# Editing a minibinder against a Streptomyces NlpC/P60 protein

The target is an NlpC/P60 domain-containing protein from an unclassified Streptomyces.

Target sequence: MGLPYVWGANGPSGFDCSGLTQWAYAQAGVGLPRTSQAQRYAGHRVPLSQARPGDLVAYRDDASHIAMYAGNGQVIHAPYPGAAVRYDPVGMMPVSSVTRV

Starting binder sequence: SKRNRRMYKRYKRMLPEMKRIMKRSGPKSPRYRRMLSRFESTLDELAESLDDDEEMASAFLAFEATKFVFKREAEAA

Predicted structure:
Amino acid sequence: MGLPYVWGANGPSGFDCSGLTQWAYAQAGVGLPRTSQAQRYAGHRVPLSQARPGDLVAYRDDASHIAMYAGNGQVIHAPYPGAAVRYDPVGMMPVSSVTRV
Amino acid sequence: SKRNRRMYKRYKRMLPEMKRIMKRSGPKSPRYRRMLSRFESTLDELAESLDDDEEMASAFLAFEATKFVFKREAEAA
Repeated sequence: MGLPYVWGANGPSGFDCSGLTQWAYAQAGVGLPRTSQAQRYAGHRVPLSQARPGDLVAYRDDASHIAMYAGNGQVIHAPYPGAAVRYDPVGMMPVSSVTRV
Repeated sequence: SKRNRRMYKRYKRMLPEMKRIMKRSGPKSPRYRRMLSRFESTLDELAESLDDDEEMASAFLAFEATKFVFKREAEAA
């Protein structure tokens, strides 16, 4: 994620996929694990058909990518380390699980 | 883009306020709901005025992610 300036000693310099979800939940006082693989277990599984905004959508069998469901068939995510945050269709890649935190 | 920077600074300031209200009053409180409504309205205004500034658009979308989290907290329990 391209933040407009470098935070002081404690600021992020950019996001990867699980960094974005972790940062967003931290703003509400909720801690998520650092890795996408761990985040898929940070709540309970729900079917993709019942996804709600805020649910974590894990991609690929190894959960190597994670995004946040944004409603209307879309996710919001950092597609790779340092990339700009963007919306993409939830079905952009095969979904492996949906976790409700 | 100058207006977008001012709006960005306003949103950035609202994040700590949301966290504070969550801790002090809880996500079911009227104060939290009013602040969430203000947060949503402010993001809608920024979305309408976004230009080609990729850094600002990316920051806006990160704020959008926090919005979804704040909304789920208000709806939980």

All structures and effects on binding described here are computed predictions, not measurements.

## Aspartate in place of Glu64, lysine in place of Phe70

With Asp64 and Lys70 in the binder's third helix, predicted affinity falls far below that of the start. Glu64 hydrogen-bonds to target Tyr87, and Phe70 rests against target Gln27 and Ala28. The edited binder cannot be placed reliably, so its contacts are unknown. A shorter acid may not reach the tyrosine, and lysine may be a poor substitute for a nonpolar ring.

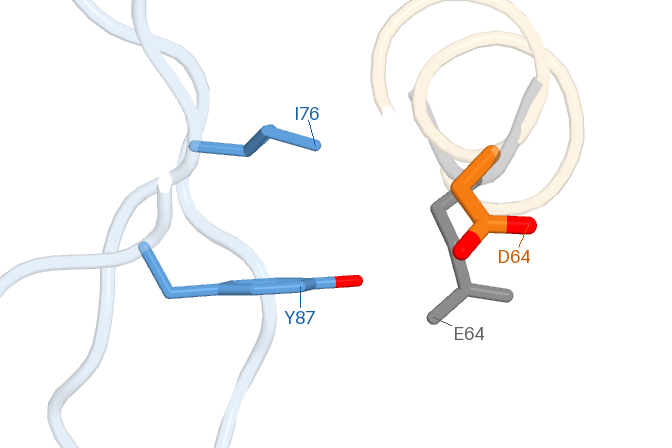
Aspartate in place of Glu64 near target Ile76 and Tyr87, with the old side chain gray, the new one orange and target residues blue. Each close-up shows one of several predicted models, with close polar atoms joined by dashes; the text follows the consensus of the predictions, so the two can differ.

## Lysine in place of Tyr8

The design with Lys8 in its first helix is predicted to bind more weakly than the start. Tyr8 lies against target Pro4, whereas the lysine finds no lasting partner and the binder docks differently. Aromatic rings often stack well on proline, so that contact may help hold the starting pose.

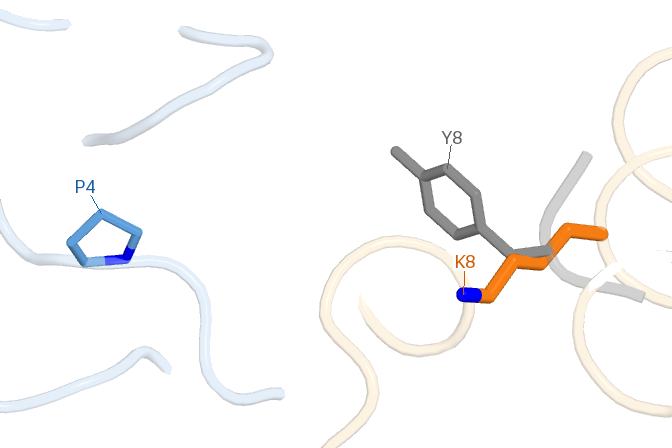
Lysine in place of Tyr8, with target Pro4.

## Isoleucine in place of Phe68

Predicted affinity rises with Ile68 in the binder's third helix. Both side chains touch target Pro53, Met68 and Ala70, so the gain may come from a smaller, branched group fitting the same nonpolar patch more comfortably. This becomes the best design so far.

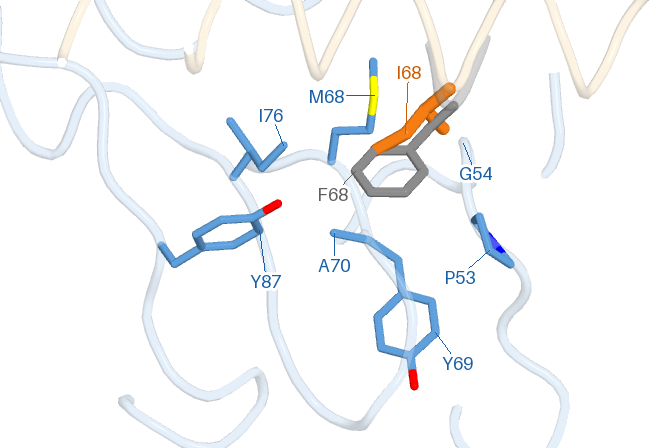
Isoleucine in place of Phe68, beside target Pro53, Met68 and Ala70.

## Isoleucine in place of Ala62, alanine in place of Thr66

Adding Ile62 and Ala66 to the third helix leaves predicted affinity about the same. Ala62 touches target Phe15 and Trp23, and isoleucine extends that reach to target Pro12 and Val85. Ala66 keeps the threonine's contacts with target Trp23 and Gln27 but loses Ala24. A gain at one position may offset a loss at the other. Neither edit is carried forward.

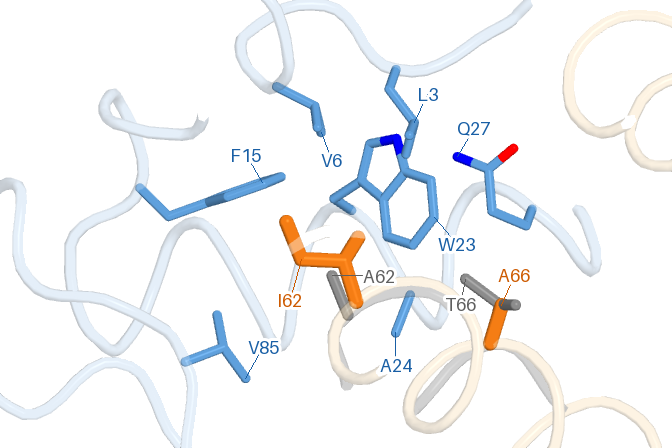
Isoleucine in place of Ala62 and alanine in place of Thr66, near target Phe15, Trp23, Gln27 and Val85.

## Glutamate in place of Lys19

With Glu19 in the first helix, predicted affinity is lower than for the best design so far. Lys19 only grazes target Ala26, Gln27 and Gly29, and glutamate grazes the last two. Elsewhere, binder Glu55 leaves target Asn10 and binder Phe63 leaves target Pro12. The charge reversal may act indirectly, since the local contacts explain little.

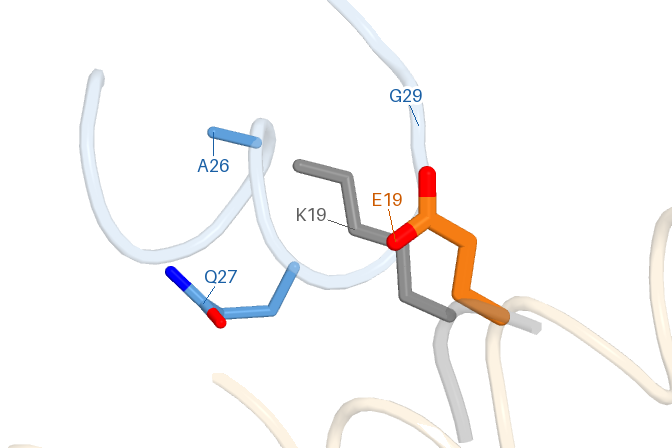
Glutamate in place of Lys19, near target Ala26, Gln27 and Gly29.

## Lysine in place of Tyr8, valine in place of Lys12

A binder carrying both Lys8 and Val12 in its first helix is predicted to bind more tightly. In the best design so far, Tyr8 lies along target Trp7, Ala9, Asn10 and Gly11 and hydrogen-bonds to the backbone of target Gly8. Lys8 instead touches target Asn10 and bonds to its backbone. Val12 keeps the contact that Lys12 makes with target Trp7, offering the ring a wholly nonpolar neighbor.

Lys8 alone lowers the predicted affinity of the start, but both Val12 and Ile68 now accompany it, so valine cannot take sole credit. Both edits are carried forward.

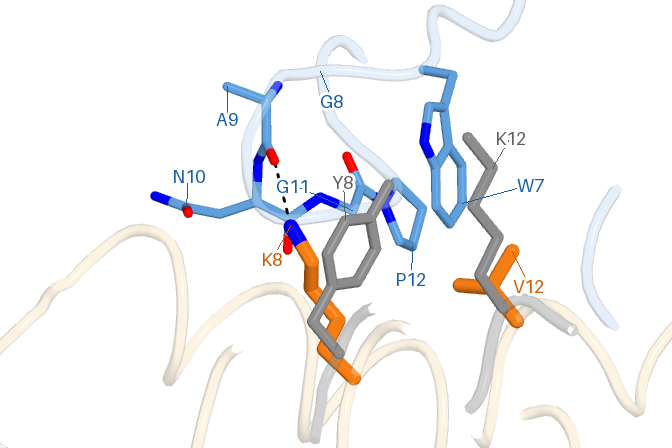
Lysine in place of Tyr8 and valine in place of Lys12, along the target stretch from Trp7 to Pro12.

## Tyrosine in place of Lys19, aspartate in place of Ser58

Predicted affinity falls when the binder takes Tyr19 and Asp58. The tyrosine makes fuller contact with target Gln27 than the lysine does. In the third helix, however, Ser58 sits against target Ala84 and hydrogen-bonds to the backbone of target Val85, while aspartate only skims them. A charged carboxylate cannot donate a hydrogen bond as a hydroxyl can, which may explain the loss.

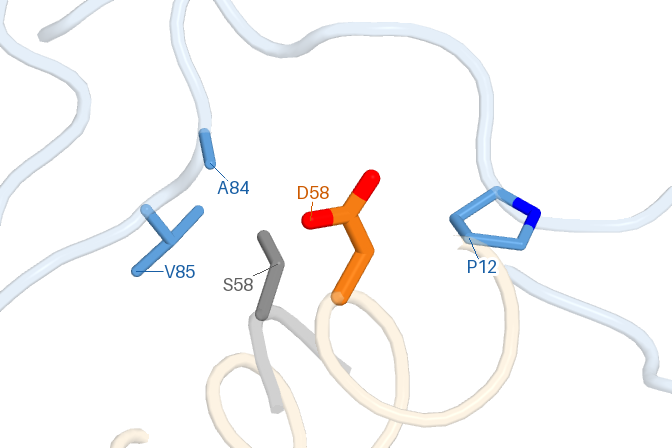
Aspartate in place of Ser58, near target Pro12, Ala84 and Val85.

## Isoleucine in place of Leu15, lysine in place of Tyr32 and Ala62

The design with Ile15, Lys32 and Lys62 is predicted to bind far more weakly. Ile15 loses the leucine's contact with target Gln27, and position 32, in the second helix, has no stable target contact either way. Ala62 touches target Pro12 and Trp23, whereas Lys62 lies among target Trp7, Phe15 and Trp23 in a shifted pose. Burying a long, charged side chain there is plausibly costly, though the other edits may contribute.

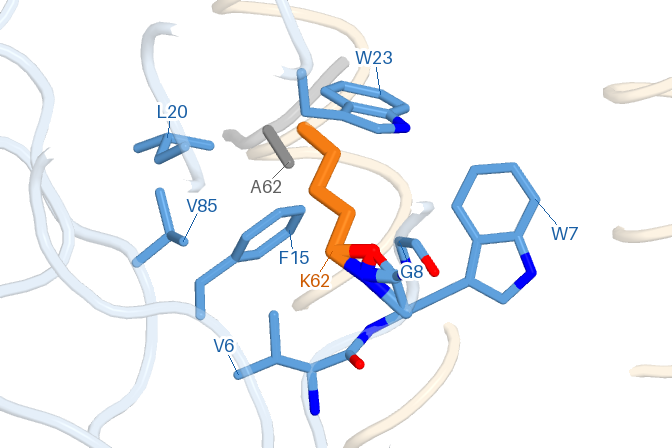
Lysine in place of Ala62, among target Trp7, Phe15 and Trp23.

## Leucine in place of Phe70

On its own, Leu70 in the binder makes predicted affinity fall sharply. Phe70 covers target Gln27 and Ala28, but leucine reaches only Ala28. One turn away, binder Thr66 loses target Trp23 and Ala24, and a new salt bridge from binder Arg72 to target Asp55 does not compensate. The broad ring seems to seat the third helix against the target's helix in a way that a smaller nonpolar group cannot.

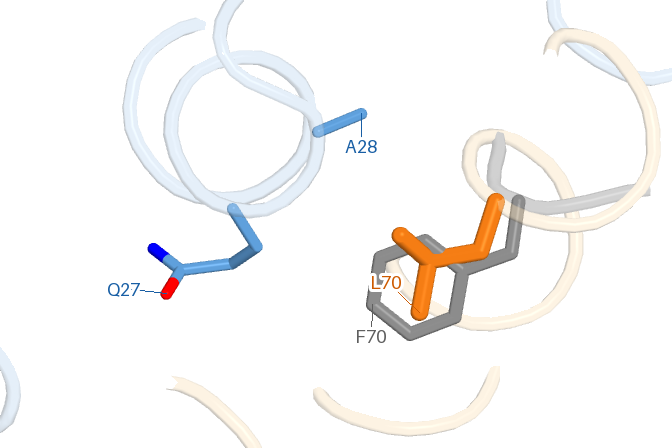
Leucine in place of Phe70, beside target Gln27 and Ala28.

## Arginine in place of Met18

Predicted affinity is lower with Arg18 in the first helix. Met18 only brushes target Gln27, while arginine hydrogen-bonds to its backbone. However, binder Leu15 loses its contact with that glutamine, and binder Lys8 and Arg72 no longer rest on target Asn10 and Tyr25, respectively. The new bond may be worth less than the packing it disturbs.

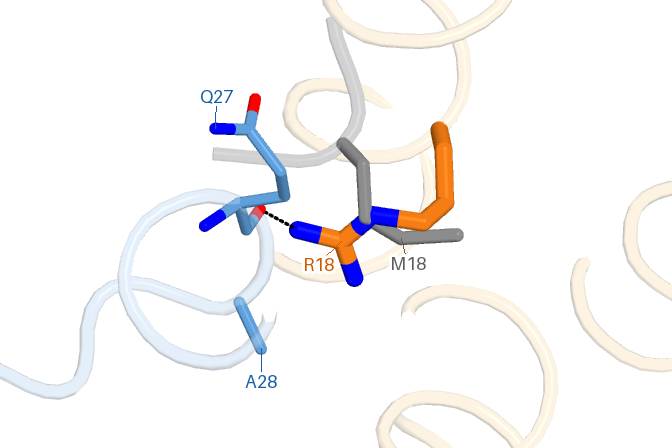
Arginine in place of Met18, near target Gln27 and Ala28.

## Tryptophan in place of Ile68

With Trp68, the binder is predicted to bind much more weakly. Tryptophan keeps the isoleucine's contacts with target Pro53 and Ala70 and adds a hydrogen bond to target Tyr87, but loses target Met68. Binder Glu54 and Ser58 also come away from target Ala84. Since isoleucine outperforms phenylalanine too, this patch probably has little room for a bulky ring.

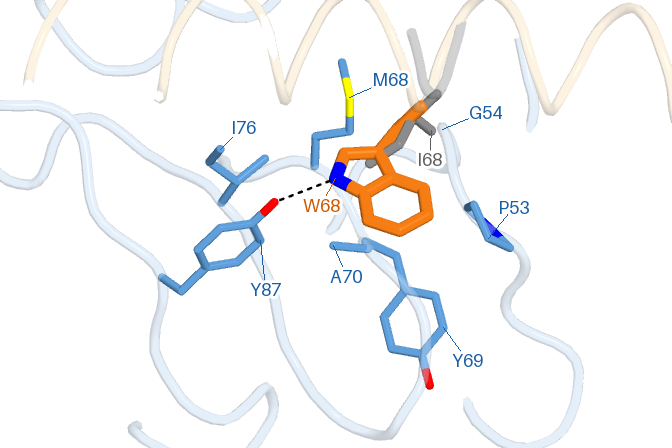
Tryptophan in place of Ile68, with target Pro53, Met68, Ala70 and Tyr87.

## Glutamine in place of Glu55, glycine in place of Met56

Together, Gln55 and Gly56 near the start of the third helix lower predicted affinity. Gln55 keeps the glutamate's contact with target Asn10 and adds a hydrogen bond, while position 56 has no lasting target partner in either design. The contacts do not explain the drop; glycine may destabilize the helix.

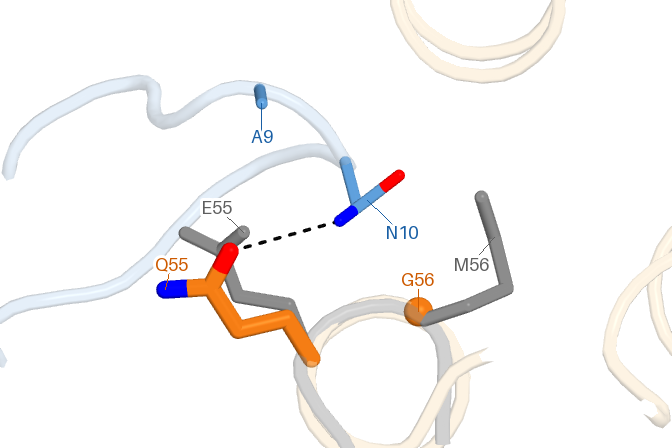
Glutamine in place of Glu55 and glycine in place of Met56, with target Ala9 and Asn10.

## Histidine in place of Asp53

Predicted affinity falls with His53 in the loop before the binder's third helix. Neither side chain holds a contact with the target, although the distant binder Arg72 loses target Tyr25. The cause is unclear. Aspartate often stabilizes the start of a helix, and histidine may do so less well.

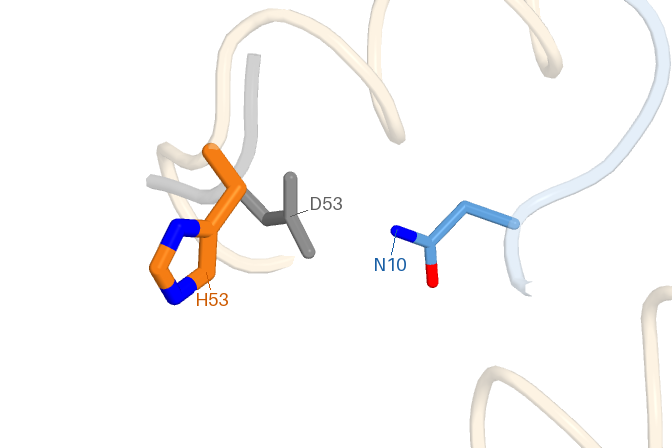
Histidine in place of Asp53, with target Asn10.

## Threonine in place of Leu15, glutamate in place of Ala62

For the binder with Thr15 and Glu62, predicted affinity is far lower. Before the edits, Leu15 meets target Gln27, and Ala62 meets target Pro12 and Trp23. Afterward, no reliable arrangement of the complex emerges. Like the Lys62 design, this suggests that charge is unwelcome beside target Trp23, but both designs also replace Leu15.

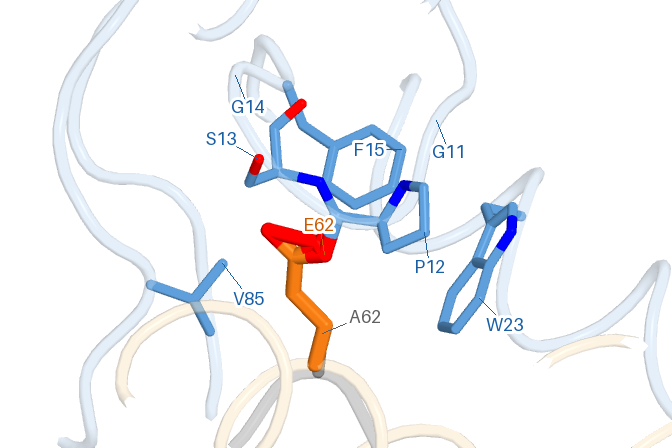
Glutamate in place of Ala62, near target Pro12, Phe15, Trp23 and Val85.

## Tyrosine in place of Lys19, valine in place of Ala65

Combining Tyr19 with Val65 gives a binder predicted to bind far more weakly. Ala65, in the third helix, sits against target Met68. Valine also reaches target Ala24, and Tyr19 trades the lysine's glancing contacts for target Ala28. The pose shifts, and contacts with target Gln27, Ala84 and Arg86 are lost elsewhere. Valine may wedge apart a close fit, although Tyr19 appears only in designs of lower predicted affinity and could share the blame.

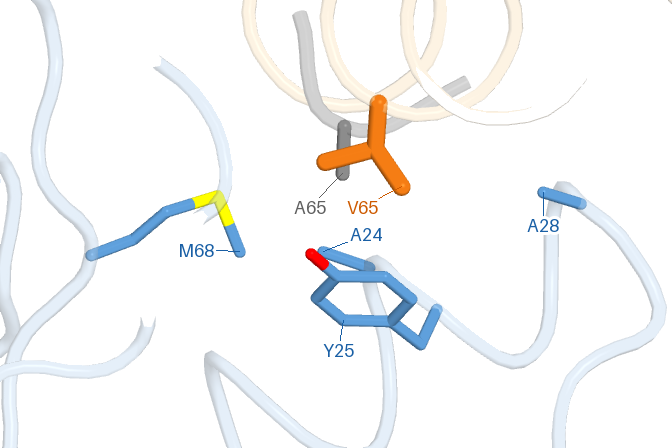
Valine in place of Ala65 near target Ala24 and Met68, with the old binder laid onto the new pose.

## Alanine in place of Leu61, isoleucine in place of Ala62, glutamine in place of Glu73

Predicted affinity is higher with Ala61, Ile62 and Gln73 in the third helix. Ala61 keeps the leucine's contacts with target Val85 and Tyr87 but gives up Arg86. Where Ala62 touches target Pro12 and Trp23, isoleucine spans Phe15, Trp23 and Val85. Position 73 only skims target Ala28 and Val30, before and after. Binder Arg72 leaves target Tyr25, forming a salt bridge with target Asp55 and a hydrogen bond to the backbone of target Pro53, though near the like-charged target Arg100.

Fuller nonpolar packing at position 62 is a plausible contributor, but no design isolates it. All three edits are kept.

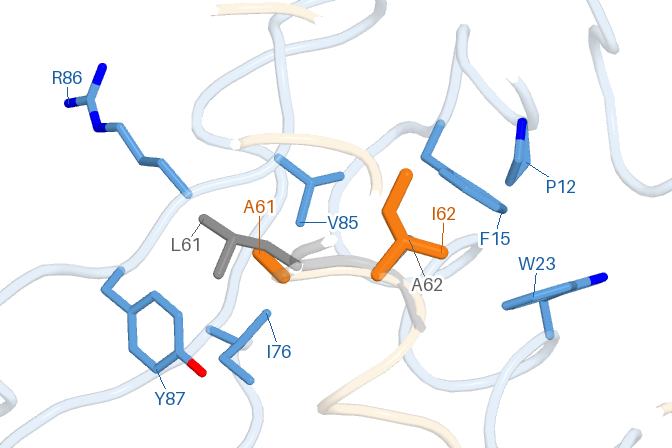
Isoleucine in place of Ala62 and alanine in place of Leu61, with target Phe15, Trp23, Val85 and Tyr87.

## The resulting design

The best design overall carries Lys8, Val12, Ala61, Ile62, Ile68 and Gln73. Its predicted affinity is far higher than that of the start, and its interface is modelled with confidence.

Final binder sequence: SKRNRRMKKRYVRMLPEMKRIMKRSGPKSPRYRRMLSRFESTLDELAESLDDDEEMASAFAIFEATKIVFKRQAEAA

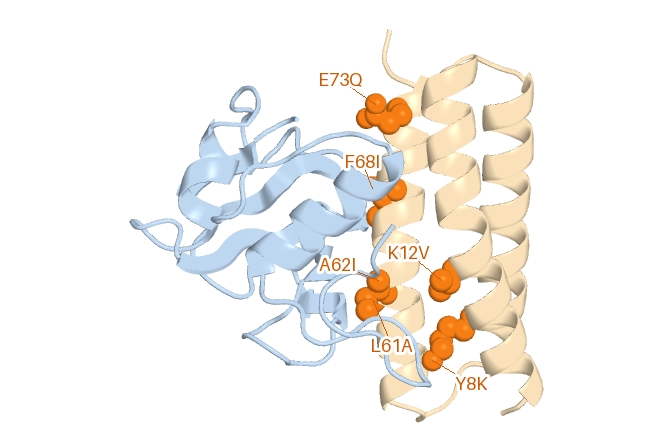
The final complex, with the target pale blue, the binder pale orange and side chains that differ from the start as orange spheres.

## What this target wants from a binder

The predictions favor a largely nonpolar face on the third helix, with side chains sized to each site. Phenylalanine at 70 covers target Gln27 and Ala28, while isoleucine suits position 68 better than either ring tried. Position 62 takes alanine or isoleucine beside target Trp23. Binder Ala65, Thr66 and Val69 fill in this face, with Ser58 bonding to the target backbone at one end and Arg72 pairing with target Asp55 at the other. On the first helix, the predictions favor Lys8 together with Val12 against target Asn10 and Trp7, and keeping Leu15 against target Trp23 and Gln27.

They disfavor leucine at 70, tryptophan at 68 and, less certainly because other edits came along, charge at 58 or 62, extra bulk at 65 and glycine at 56. Peripheral binder residues such as Met18, Lys19 and Asp53 are not free to change either. Added hydrogen bonds that come at the expense of existing packing, as with binder Arg18 and Trp68, are best avoided.